# Shaping a minibinder for a Gnk2-homologous domain

The target is a Gnk2-homologous domain-containing protein from Pentapetalae.

Target sequence: MGYLPKQAAAMIGLLLLCSNVISVPDTSITSVLCNSGSYSEGDPFATSLAFVLQDLETLTPERKGYDYFNISPYPNAFAYGHAACNQNLTTSDCATCLGAAKTVLLATCQSRIGSRSVLHDCTIRYEQYPFDD

Starting binder sequence: QRIYEFPGDGLLYYEIIIDENGNPVGSIYRDTKESSSGRALLNMPDEKVKRIFRKMLGRREDKSPEELEKLVEERLEAENKRREEYKRLLEEQQ

Every structure and outcome here comes from computed predictions of the interface, not from measurements of binding.

## The binder's first strand and helices

Do E15W, I16W and I52N together make a poorer binder than the parent sequence, here the starting design, which has no reliable placement on the target? Yes, the prediction is poorer. With tryptophans in strand 1 and asparagine in helix 2, the placement remains uncertain, so contacts cannot explain the loss.

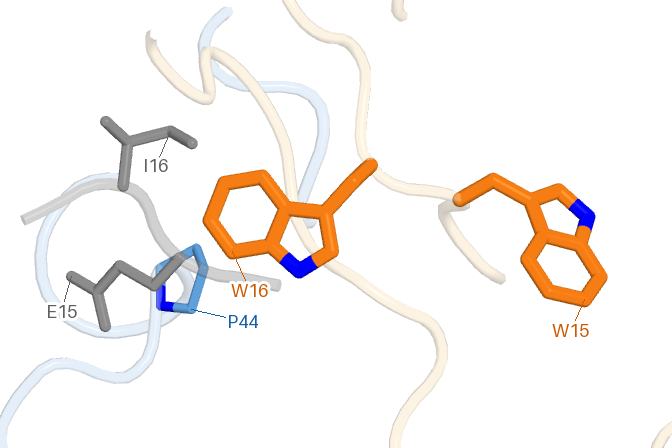
I16W and E15W near target P44, with the old binder overlaid on the new pose; close-ups show old side chains in gray, new ones in orange and target residues in blue. Only one of the repeated predictions is pictured each time, with dashes for its possible hydrogen bonds; the text counts only contacts that most of the models share.

Is R82E, at a helix 3 position with no established partner, bad news for binding? No, predicted binding stays about the same. The glutamate grazes target N76 and A77, apparently too lightly to matter, and is not kept.

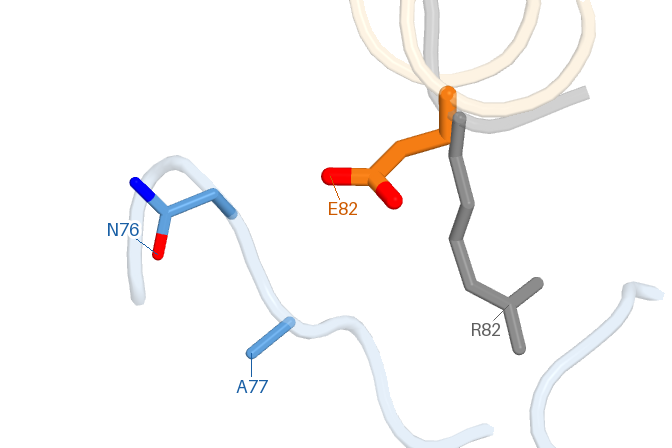
R82E beside target N76 and A77, with the old binder overlaid on the new pose.

How do the loop mutations P7A and E61R, with F53R in helix 2, change the affinity of this poorly placed binder? They are predicted to lower it. The variant finds no convincing position either, and no single mutation can be blamed.

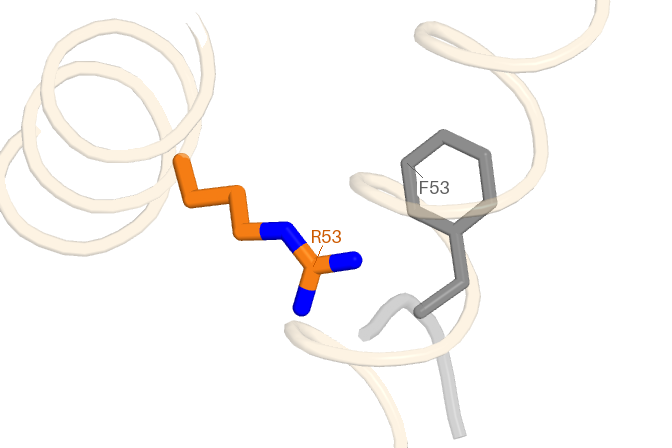
F53R, with the old binder overlaid on the new pose and no target residue near enough to draw.

What consequence does F53D have alone, with the phenylalanine's partners still unknown? Modelled binding becomes weaker. There are no dependable contacts to interpret, though a short, charged aspartate is generally a poor substitute for a hydrophobic ring.

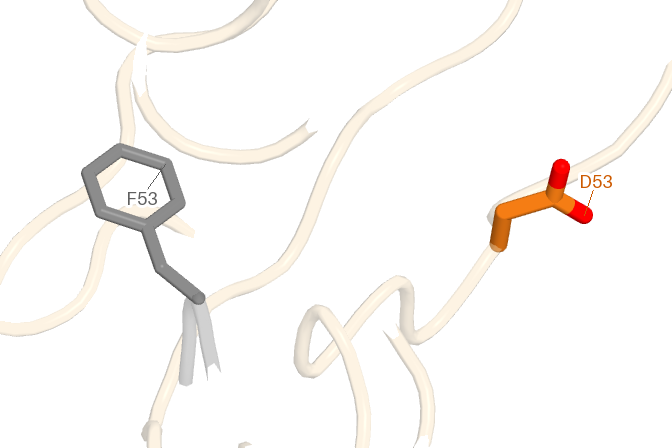
F53D, with the old binder overlaid on the new pose and no target residue in range.

Might S37E, replacing a helix 1 serine with no assignable contacts, make this a weaker binder? Not weaker; far stronger, in fact, in the prediction. The binder now takes a definite position, with E37 forming a salt bridge to target R125 and resting against target Y129. Glutamate offers reach and negative charge that serine lacks, which probably anchors the helix. This variant becomes the parent sequence.

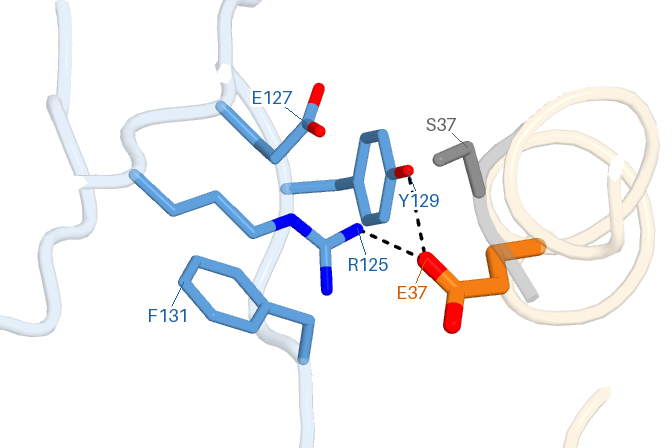
S37E with target R125, E127, Y129 and F131.

## Helix 2 and the surface around target I71

Binder F53 lies against target I71, Y80 and P130. Is the F53N variant a poorer binder than the parent sequence? Yes, it is predicted to be far poorer, and its placement becomes uncertain. A small polar amide probably cannot cover this hydrophobic patch as the ring does, so phenylalanine stays.

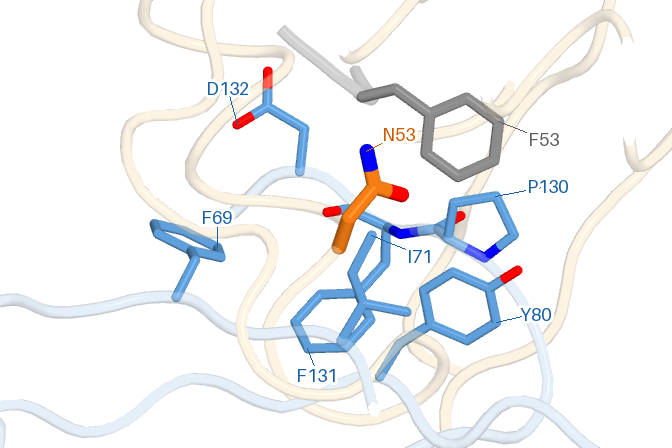
F53N overlaid on the earlier pose, with target F69, I71, Y80, P130, F131 and D132.

One helical turn along, binder L57 also touches target I71. Is L57R bad news for binding? Yes, computed binding suffers badly, and no reliable arrangement remains. The likely difficulty is fitting a long, charged side chain where leucine provides compact, nonpolar packing.

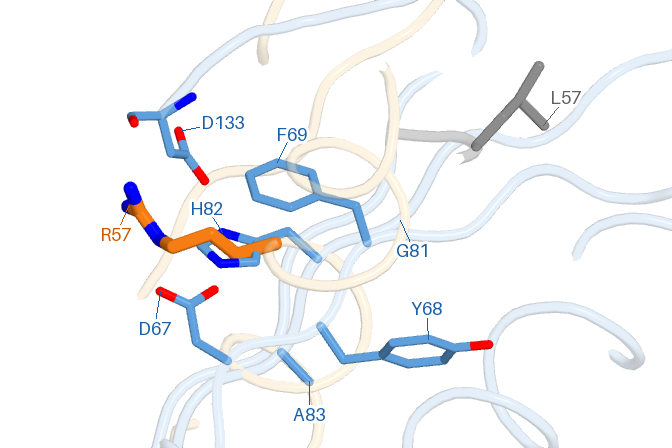
L57R overlaid on the earlier pose, with target residues including D67, Y68, F69 and D133.

Binder E15 hydrogen-bonds to target S31, and binder E37 pairs with target R125. Binder R60 forms a salt bridge with target D55 and hydrogen bonds with target R63, Y68 and I71. How do E15M, E37T and R60W together change affinity? They lower predicted affinity sharply, leaving the binder without a clear position. Losing the salt bridges is a plausible cause, although this round cannot separate the mutations. None is kept.

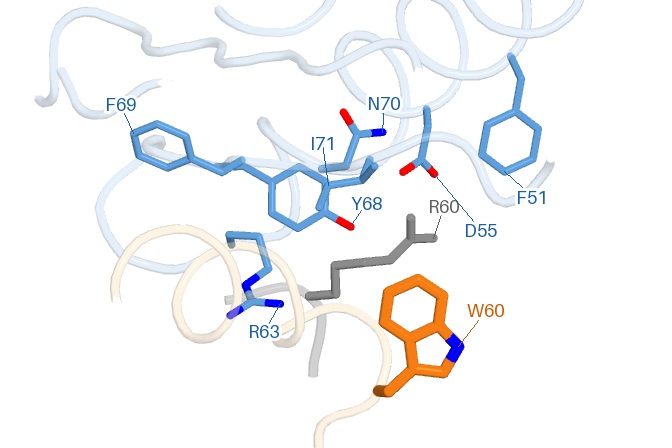
R60W overlaid on the earlier pose, with target residues including D55, R63, Y68, N70 and I71.

## Strand 1 beside target C34

Binder Y13 lies over target L33, C34, N35 and E127, and hydrogen-bonds to target N35, E127 and Y129. What consequence does Y13S have? Modelled binding becomes much weaker, and the complex is no longer well defined. Serine retains a hydroxyl, but presumably lacks both the surface to pack here and the length to reach the same polar partners.

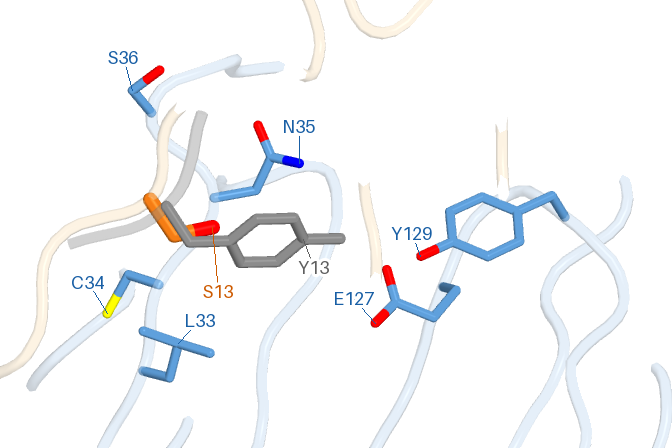
Y13S with target L33, C34, N35, S36, E127 and Y129.

Next door, binder Y14 pairs backbone to backbone with target C34, touches target N35 and S36, and hydrogen-bonds to target R112. Might Y14E weaken binding? No, the prediction is stronger. E14 preserves the backbone pairing and forms a salt bridge with target R112, while binder E15 gains contact with target L33. Complementing the arginine's charge seems worth more than the ring's packing. Y14E joins the parent sequence.

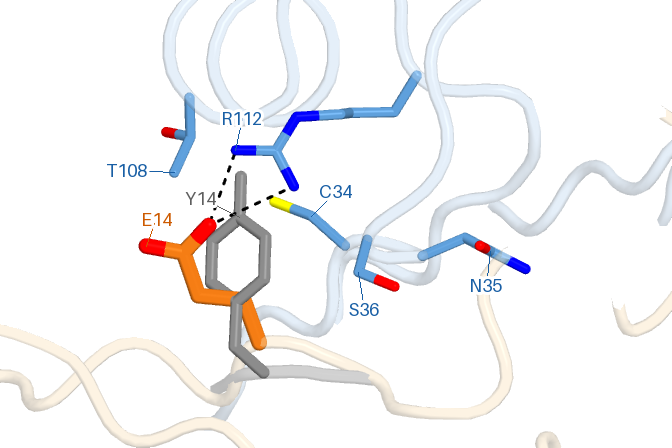
Y14E with target C34, N35, S36, T108 and R112.

## The helices around target Y80 and Y129

Binder E79, in helix 3, only brushes target Y80 and P130. Is the E79Q variant a poorer binder than the parent sequence? Yes, it is predicted to be poorer and is set aside. Glutamine makes the same faint contacts, so they do not explain why removing the charge hurts.

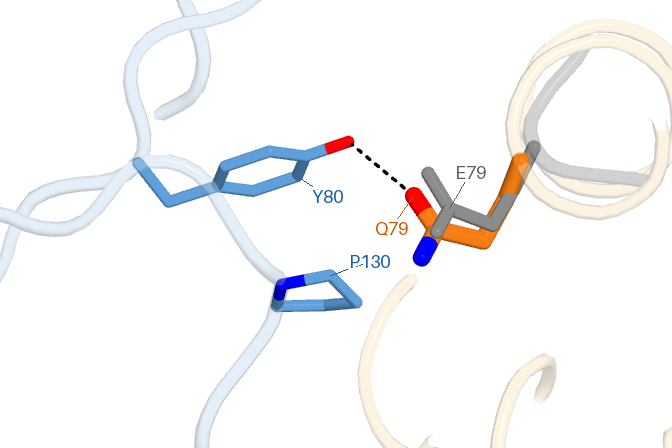
E79Q with target Y80 and P130.

In helix 1, binder E34 forms a salt bridge with target R116, and its backbone hydrogen-bonds to target Y129. Is E34G bad news? Yes, predicted binding suffers greatly. Glycine holds no lasting contact with the target; binder Y13 also loses its hydrogen bond to target N35, and binder M56 leaves target P130. The missing charge pair probably matters, and glycine's flexibility may loosen the helix too.

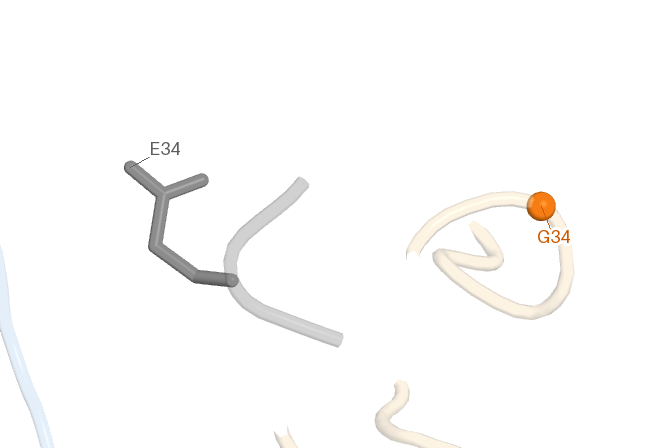
E34G, with the old binder overlaid on the new pose and no target residue close enough to show.

Binder R75 leans on target I71 and F78 and hydrogen-bonds to the backbone of target S72. How does R75T change affinity? It probably leaves it unchanged, according to the prediction. Threonine keeps only the contact with target F78, and binder F53 and M56 lose touch with target I71. New hydrogen bonds, from binder R60 to target R63 and binder E79 to target Y80, may compensate. The parent sequence retains R75.

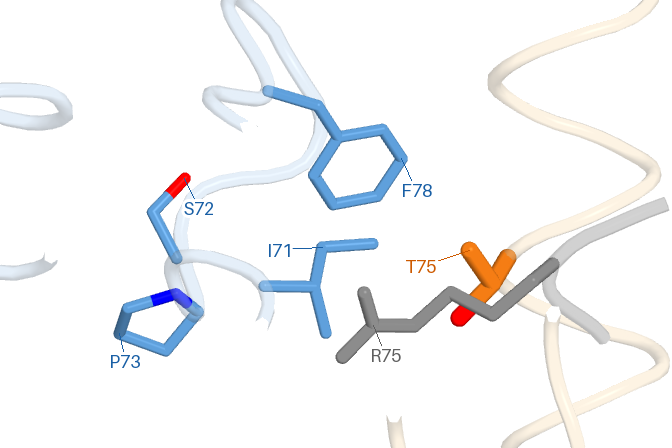
R75T with target I71, S72, P73 and F78.

What consequence does F53R have by itself, now that the ring sits against target I71, Y80 and P130? Computed binding becomes weaker. Arginine still touches target I71 and hydrogen-bonds to target Y80, but gives up target P130. Hydrogen bonds gained by binder R60 and E79 do not make up the difference. Arginine's long stem may replace some packing, yet this site seems to prefer a hydrophobic ring to each polar substitute tried.

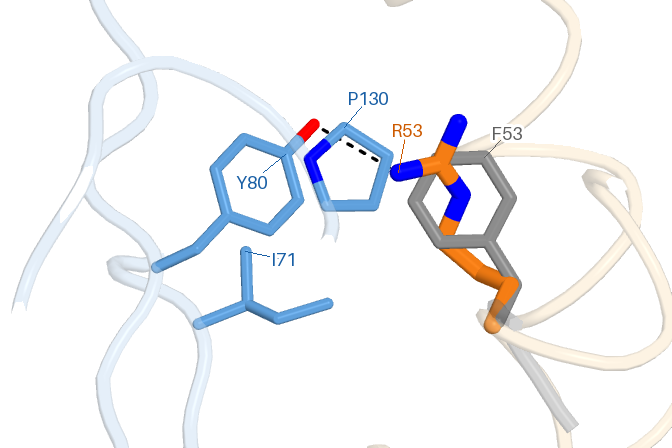
F53R with target I71, Y80 and P130.

## The target strands carrying V32 and F69

Binder I18, in strand 1, rests on target I29. Might I18F make a weaker binder? Not weaker; it is predicted to be stronger. Phenylalanine keeps that contact and also reaches target V32, suggesting that the larger side chain covers more of this nonpolar surface. I18F is carried forward.

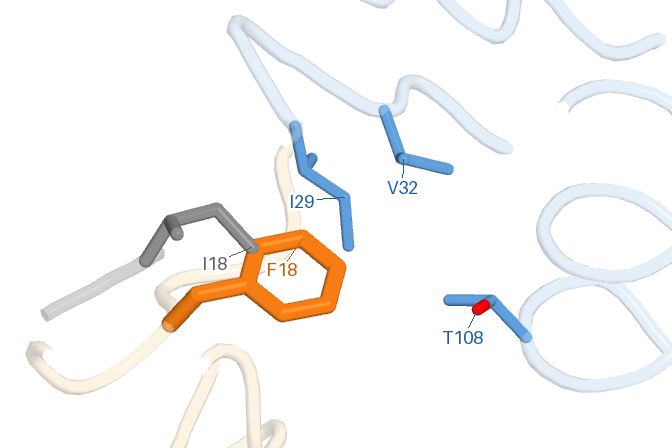
I18F with target I29, V32 and T108.

Binder D9 hydrogen-bonds to target S36, binder L41 sits against target Y129 and P130, and binder R59 skims target R63, Y68 and N70. Is a variant with D9L, L41A and R59Q a poorer binder than the parent sequence? No, it is a better one in the prediction, and all three mutations are kept.

Q59 hydrogen-bonds to the backbone of target D67 and F69 and lies against target Y68 and F69. L9 only grazes target N35 and I113, while A41 retains target Y129. Elsewhere, binder E79 and R82 gain hydrogen bonds to target Y80 and Q128, respectively, though some packing against target P130 and F78 disappears. Glutamine's fit to the target backbone is an appealing explanation, but this round does not isolate it.

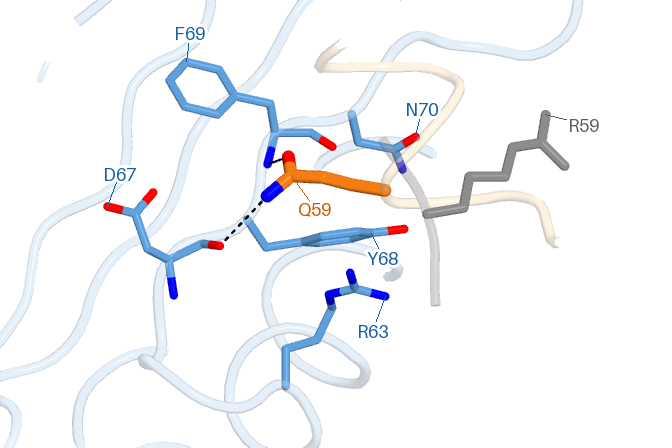
R59Q with target R63, D67, Y68, F69 and N70.

## The charged sites at target D55 and R125

Binder E37 pairs with target R125, binder R60 pairs with target D55, and binder R75 contacts target S72 and Y74. Are E37Q, R60Q and R75E together bad news? Yes, modelled binding suffers. Q37 hydrogen-bonds to target R125 and the backbone of target D132, Q60 keeps a hydrogen bond to target N70, and E75 touches target F78. Neutral amides may be inadequate replacements for the salt bridges, though each mutation's share is unknown.

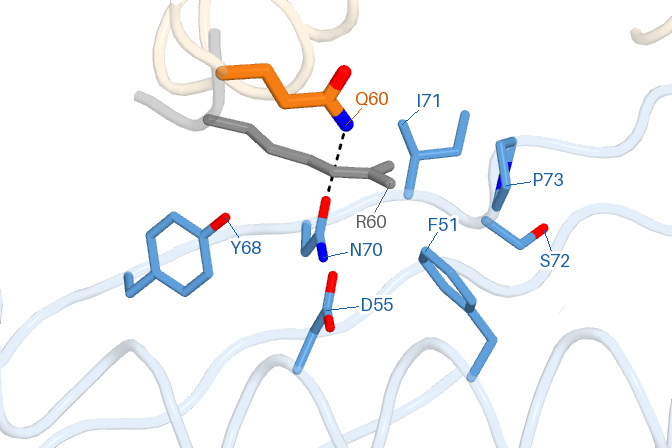
R60Q with target F51, D55, Y68, N70, I71, S72 and P73.

Binder P7 touches target Q128, while binder E34 and E37 pair with target R116 and R125. How do P7T, E34N and E37K change affinity? They are expected to lower it. T7 gains a backbone hydrogen bond to target S36, but N34 has no persistent partner. K37 reaches the backbone of target D132 while placing positive charge near target R125. Lost attraction and added repulsion probably contribute together.

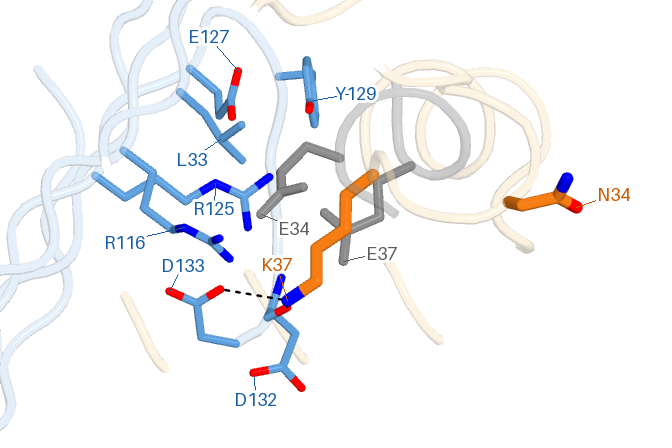
E37K and E34N with target residues including R116, R125, Y129 and D132.

What consequence does E37L have alone, replacing the glutamate that pairs with target R125 and rests on target Y129? Predicted binding becomes weaker. Leucine cannot form the salt bridge and makes only glancing contact with target Y129. This suggests that the position needs charge as well as bulk, and E37 stays.

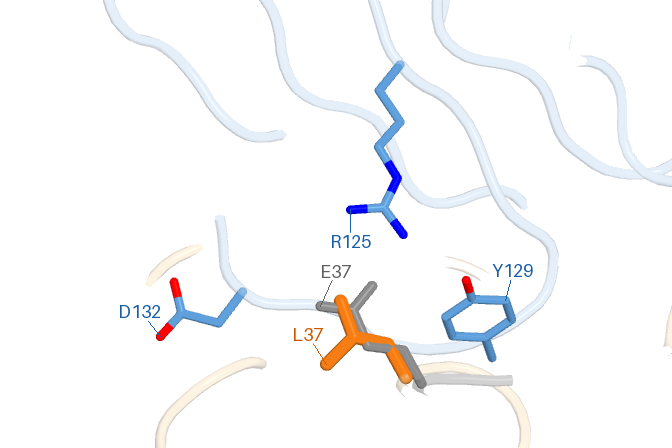
E37L with target R125, Y129 and D132.

## The whole interface

The best design overall carries D9L, Y14E, I18F, S37E, L41A and R59Q. It is predicted to bind far better than the start, with a confidently modelled interface.

Final binder sequence: QRIYEFPGLGLLYEEIIFDENGNPVGSIYRDTKESSEGRAALNMPDEKVKRIFRKMLGQREDKSPEELEKLVEERLEAENKRREEYKRLLEEQQ

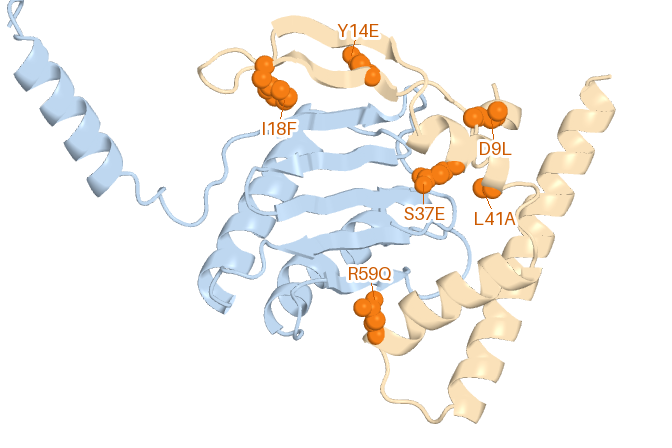
The whole final complex, with the target in pale blue, the binder in pale orange and side chains that differ from the start as orange spheres.

The predictions favor acidic side chains facing the target's arginines: binder E37 at target R125, E34 at target R116 and E14 at target R112. Along strand 1, they favor backbone pairing with target V32 and C34, a tyrosine at binder position 13 for both packing and hydrogen bonding, and a phenylalanine at 18 over target I29 and V32.

In helix 2, they favor hydrophobic F53 and L57 against the patch around target I71. Binder Q59 against the target backbone and R60 opposite target D55 also appear suitable, though both positions change only alongside others.

By these predictions, the things to avoid are polar or charged replacements at binder positions 53 and 57, a small side chain at 13, and loss of the negative charge at 34, 37 or 79.